Interviewer: The target is the tRNA threonylcarbamoyladenosine biosynthesis protein TsaE from Oceanidesulfovibrio.

Target sequence: MESEHSQEQTTLLLADEEATVALGRTLGLAWRRQWERGTPSCRTLLLTGPLGAGKTTLVRGLVQALPGGGDAEVSSPSFTLANHYPTAPEVAHADLYRLAGGAADWEILDLLDEHPGIVVMEWSELVPESELPEHWLLITLQPAEDSCEAGRVACIAASTPACAQLLDSLPHCS

Starting binder: REVLRELGELAYEEGGEAPIEFEYDEEQNIVVLEREGRVLYILYSPRMSDEELRRIVEREIREMARR

Designer: All structures and outcomes here are computed predictions, untested by experiment.

Interviewer: Would you expect Q to K at binder position 28, V to A at 32 and M to L at 48 to loosen the hold?

Designer: No, the predicted hold is about unchanged. With or without these mutations, in two loops and the second strand, the binder finds no convincing place on the target. The starting design remains the parent sequence.

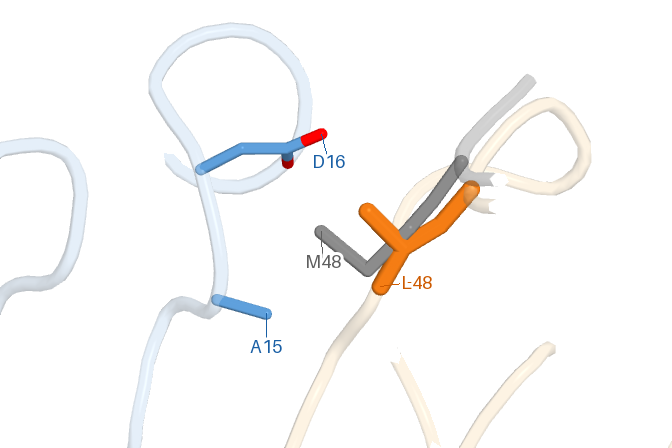
M to L at position 48 near target A15 and D16, with the old side chain gray, the new one orange and target residues blue. In every panel, a dashed line is a polar contact in that particular model; the description keeps to bonds found in a majority of the models.

Interviewer: True or false: a candidate with E to D at position 23, Y to R at 41 and R to K at 59 binds less tightly than the parent.

Designer: False; it is predicted to bind far more tightly, and becomes the parent sequence. A defined interface appears. Binder R41, in the third strand, lies against target T10 and L12 and forms a backbone hydrogen bond with L13, as paired strands do. Binder D23, in the first strand, meets target C173, and K59, in the second helix, meets target S147. No single mutation can be credited.

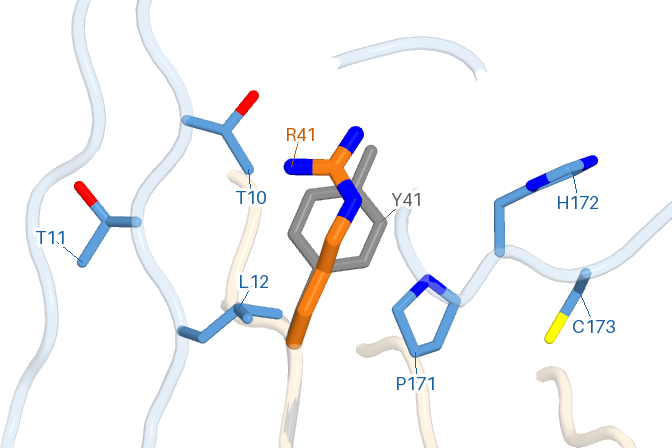
Y to R at position 41, with target T10 to L12 and P171 to C173.

Interviewer: Do I to V at position 30, L to F at 43 and E to Y at 60 reduce affinity?

Designer: Yes, predicted affinity falls, and the placement becomes uncertain. In the parent, second-strand I30 rests on target P171 and H172, third-strand L43 on target L14, A19, L23 and P171, and helical E60 hydrogen-bonds to target S147. Resizing these side chains may spoil their fit.

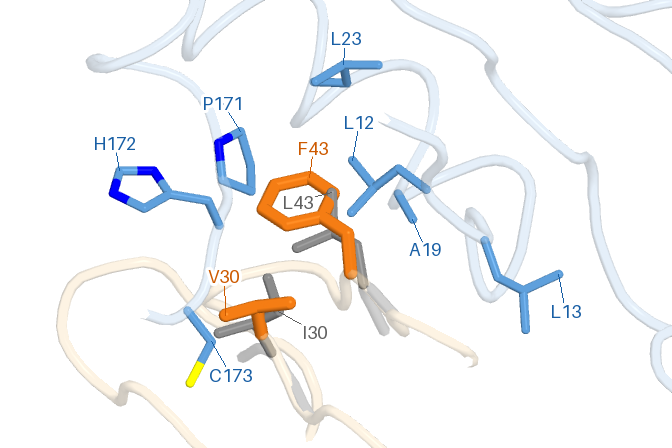
L to F at position 43 and I to V at 30, with target L12, A19, L23 and P171.

Interviewer: Rate D to E at position 23, I to F at 42 and R to I at 47 as positive, negative or null for affinity.

Designer: Strongly negative, the model suggests, with no reliable complex. The parent's loop residue R47 forms a salt bridge with target E18, which isoleucine cannot make. Its third-strand I42 sits against target L13, where a ring may fit poorly, and its D23 meets target C173.

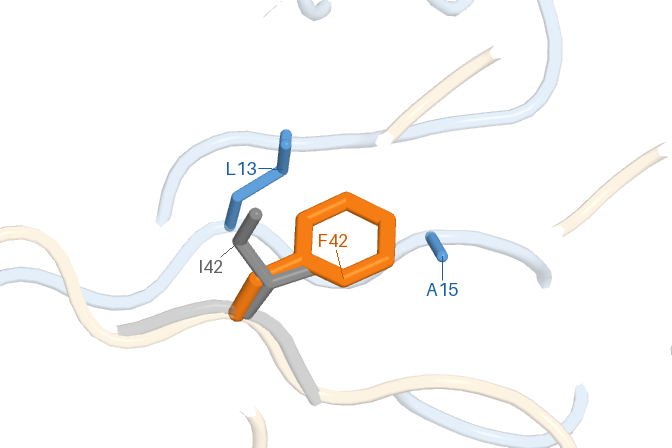
I to F at position 42, overlaid on the parent's pose, with target L13 and A15.

Interviewer: Are Y to I at position 24, L to D at 40 and R to K at 47 tolerated?

Designer: No, much predicted affinity is lost, along with any clear docking. The parent's strand residues Y24 and L40 only graze target C173 and L13, respectively. Lysine keeps the charge that pairs with target E18, so the cause could be its shorter reach, or aspartate being a poor strand former.

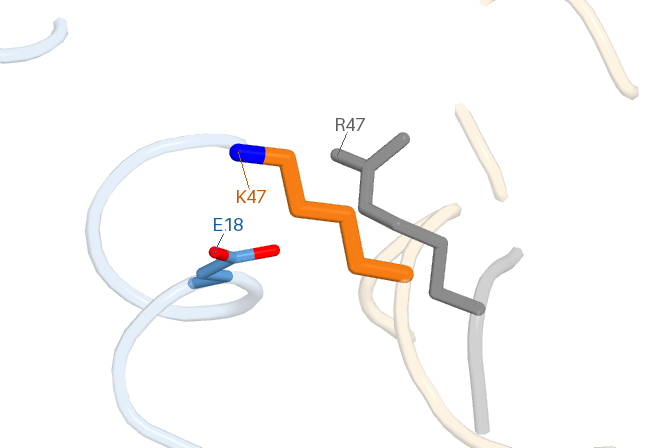
R to K at position 47, with target E18.

Interviewer: Consider E to R at position 21, V to R at 39 and R to Y at 41. Do they raise, lower or preserve binding?

Designer: They raise predicted binding greatly, giving a new parent sequence with a shifted position. Binder Y41 keeps the arginine's contacts, adds a backbone bond to target T11, and reaches target L170 and P171, hydrogen-bonding to the latter's backbone. Its ring plausibly suits that nonpolar patch. Positions 21 and 39, both in strands, had no lasting contacts; now R21 meets target C173 and R39 brushes target T11 and H172. The starting design also has Y41, so tyrosine alone is not enough.

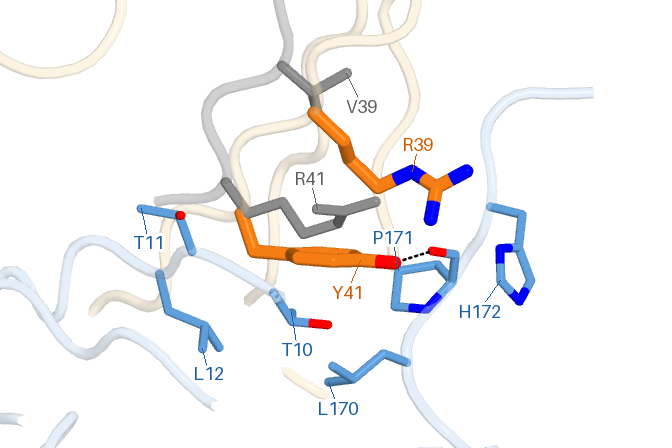
R to Y at position 41 and V to R at 39, with target T10 to L12 and L170 to H172.

Interviewer: Would you expect E to H at position 34, L to I at 40 and I to W at 56 to loosen the hold?

Designer: Yes, it loosens in the prediction. Second-strand H34 and helical W56 press more firmly on target C173 and A15, respectively. But position 40 trades target T11 and L12 for L13, and binder K59 leaves target S147. Those losses may outweigh the gains.

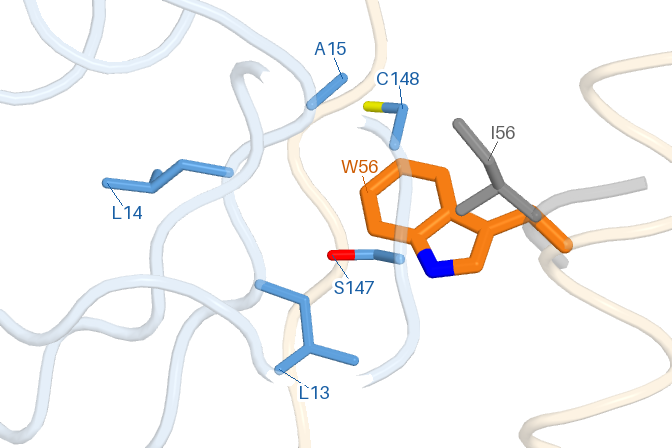
I to W at position 56, with target L13, A15 and C148.

Interviewer: True or false: I to V at position 30, V to W at 32 and S to Y at 45 weaken binding.

Designer: True; predicted binding is far weaker, with no settled arrangement. The parent's I30 and V32 cover target P171 and C173, and its loop residue S45 hydrogen-bonds to target E18. Large rings at 32 and 45 may crowd sites that suit small side chains.

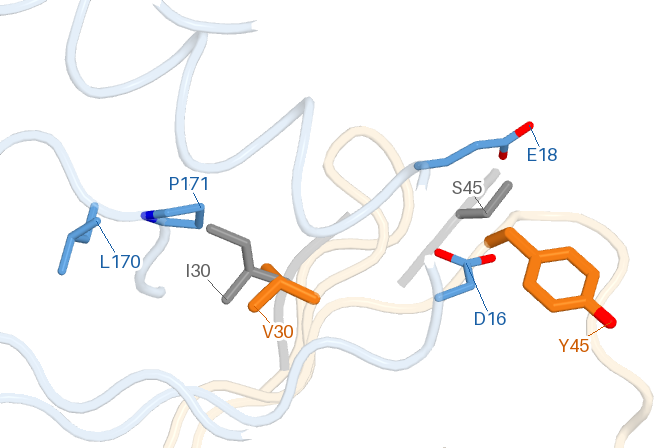
S to Y at position 45 and I to V at 30, with target E18 and P171.

Interviewer: Do Q to P at position 28, L to F at 43 and K to R at 59 reduce affinity?

Designer: Yes, sharply, by prediction. Proline loses the hydrogen bond from binder Q28 to the backbone of target S169, and position 59 switches its salt bridge from target E145 to E149. Binder F43 keeps leucine's contacts and adds target A19, A22 and L170, so touching more residues doesn't guarantee a better candidate.

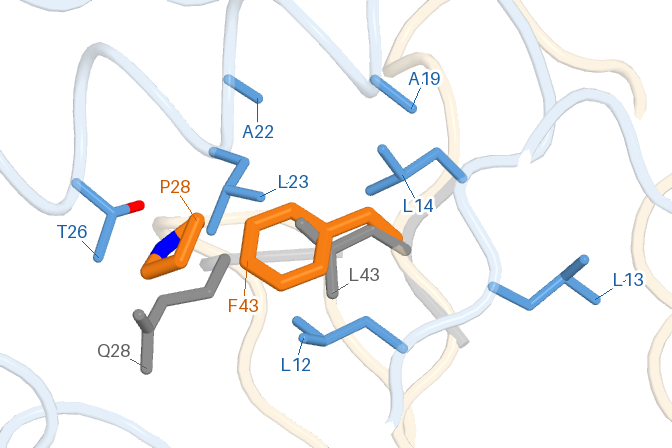
L to F at position 43 and Q to P at 28, with target L12, L14, A22 and T26.

Interviewer: How would you rate Q to N at position 28, I to Y at 30 and I to W at 42?

Designer: Very negative, most likely; the model cannot place this binder with confidence. Asparagine may be too short to reach target S169, while rings may overfill the spaces where the isoleucines meet target P171 and L13.

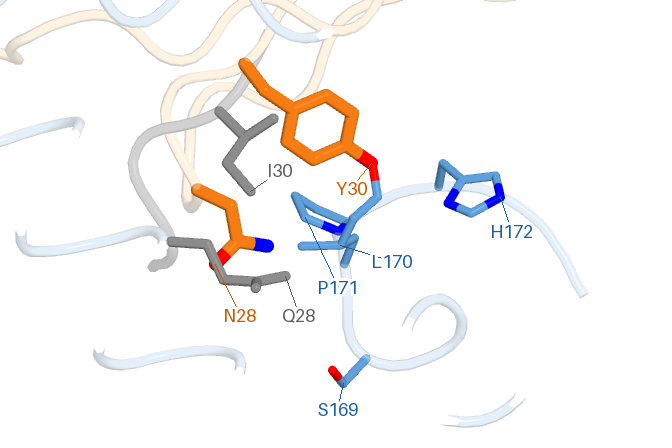
I to Y at position 30 and Q to N at 28, with target S169 to H172.

Interviewer: Are D to F at position 23, R to T at 39 and L to F at 43 tolerated?

Designer: No, predicted affinity drops. Binder F23 still meets target C173, T39 gives up only a light touch on target H172, and F43 again spreads onto the target's helix. These contacts don't explain the loss.

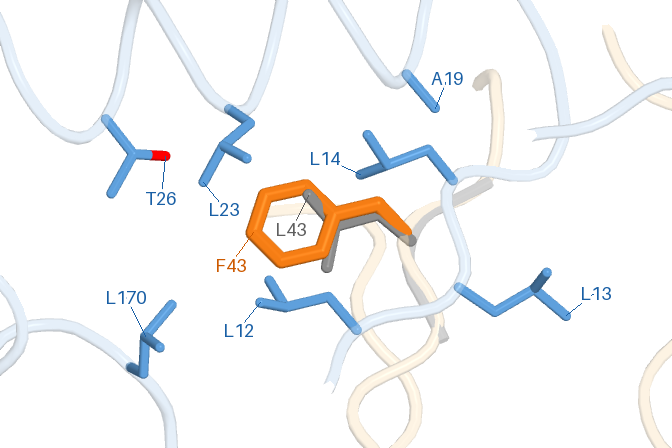
L to F at position 43, with target L12, L14, A19 and L23.

Interviewer: Consider R to D at position 21, L to D at 40 and L to A at 43. What happens to binding?

Designer: The model lowers it steeply, leaving no dependable interface. Alanine probably leaves a gap among target L12, L14 and L23. Aspartates also replace the residue against target C173 and the leucine against target T11 and L12, where burying a charge would be costly.

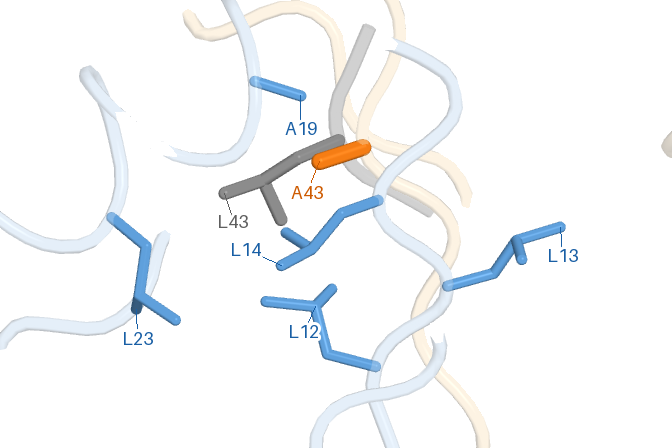
L to A at position 43, with target L12, L14 and L23.

Interviewer: Would L to Y at position 43, S to E at 45 and R to Q at 55 loosen the hold?

Designer: Yes, the predicted hold is far looser and its geometry unresolved. Tyrosine would bring bulk and a hydroxyl among the target's leucines, and glutamate could repel target E18, which serine hydrogen-bonds. The parent's helical R55 has no persistent target contact.

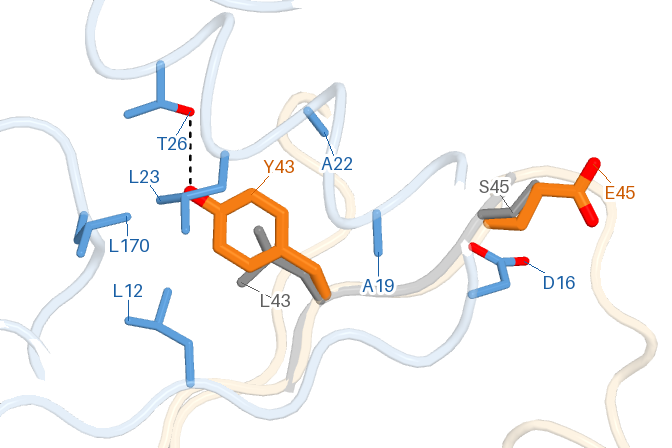
L to Y at position 43 and S to E at 45, with target L12, D16, A19 and L23.

Interviewer: True or false: I to F at position 20, D to Y at 23 and K to R at 59 weaken binding.

Designer: False; predicted binding is roughly equal, and the parent sequence stays. Binder Y23 extends to target P171 and H172 and hydrogen-bonds to the C173 backbone, while R59 loses the salt bridge to target E145. These effects may cancel. Loop position 20 stays clear of the target.

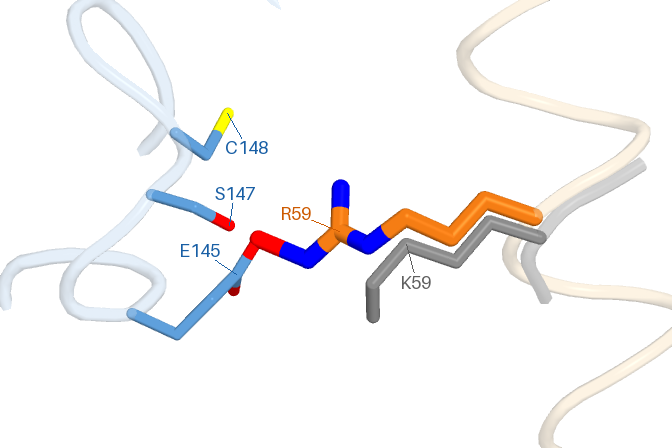
K to R at position 59, with target E145, S147 and C148.

Interviewer: Do R to L at position 39, I to R at 42 and R to N at 47 reduce affinity?

Designer: Yes, the computed loss is large, and no clear complex forms. Arginine would put a charge beside nonpolar target L13, and asparagine cannot keep the salt bridge to target E18. The parent's R39 makes only glancing contacts.

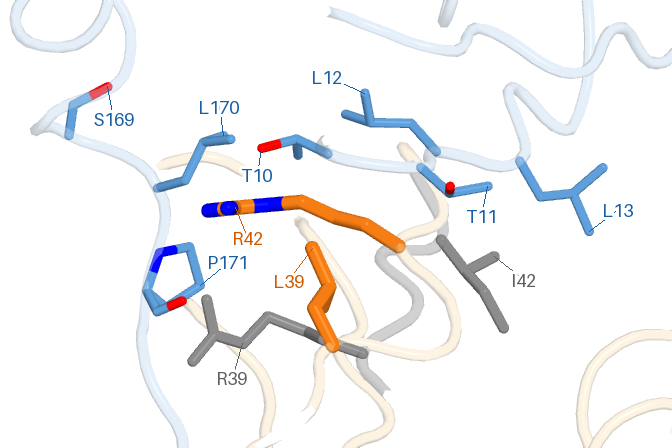
I to R at position 42 and R to L at 39, overlaid on the parent's pose, with target T11 and L13.

Interviewer: Rate I to M at position 42, S to A at 45 and P to R at 46.

Designer: Strongly negative, most likely, with the predicted docking in doubt. Methionine lacks the branching that suits isoleucine to the strand beside target L13, and alanine cannot hydrogen-bond to target E18. Binder P46 only skims E18 but may stiffen its own loop.

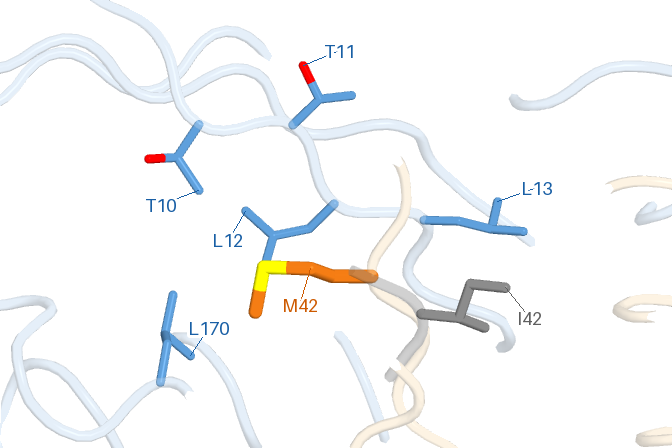
I to M at position 42, overlaid on the parent's pose, with target T11 to L13.

Interviewer: Are R to P at position 39, L to F at 43 and E to Y at 60 tolerated?

Designer: No, predicted affinity falls a long way. Binder F43 again widens its contacts, and Y60 meets target L13 as glutamate did. However, binder L40 loses target L12, perhaps because the neighbouring proline distorts the strand, and K59 leaves target S147 while pairing with D146.

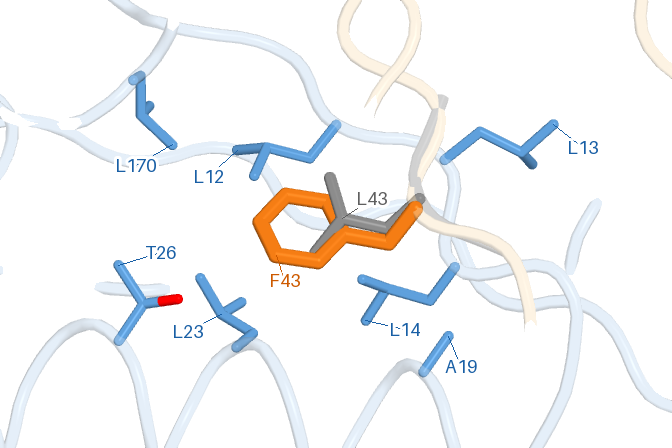
L to F at position 43, with target L12, L14, L23 and L170.

Interviewer: Which design comes out best?

Designer: The one carrying E to R at position 21, E to D at 23, V to R at 39 and R to K at 59, with Y41 restored. Its predicted binding is far better than the starting design's.

Final binder: REVLRELGELAYEEGGEAPIRFDYDEEQNIVVLEREGRRLYILYSPRMSDEELRRIVEKEIREMARR

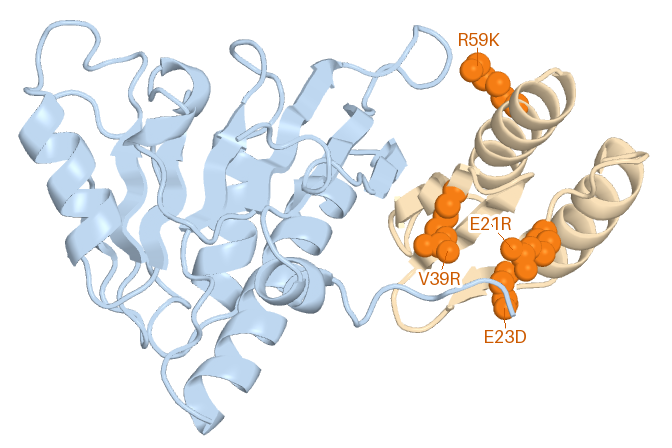
The whole final complex, with the target pale blue, the binder pale orange and side chains that differ from the start as orange spheres.

Interviewer: What does this target want from a binder?

Designer: The predictions favor a strand whose backbone pairs with target T11, L13 and A15. It carries nonpolar L40 and I42, Y41 reaching target L170 and P171, and L43 among the target's leucines. Every candidate replacing 40, 42 or 43 fares worse, though always alongside other mutations.

Around that strand, they favor small, polar S45 and positive R47 at target E18, K59 near target E145, and Q28 bonding to target S169. Compact I30 and V32 cover target P171 and C173, with R21 and D23 also at C173; position 23 can accommodate tyrosine. They disfavor extra bulk or charge at 42 and 43, a gap at 43, and loss of the polar partners for target E18.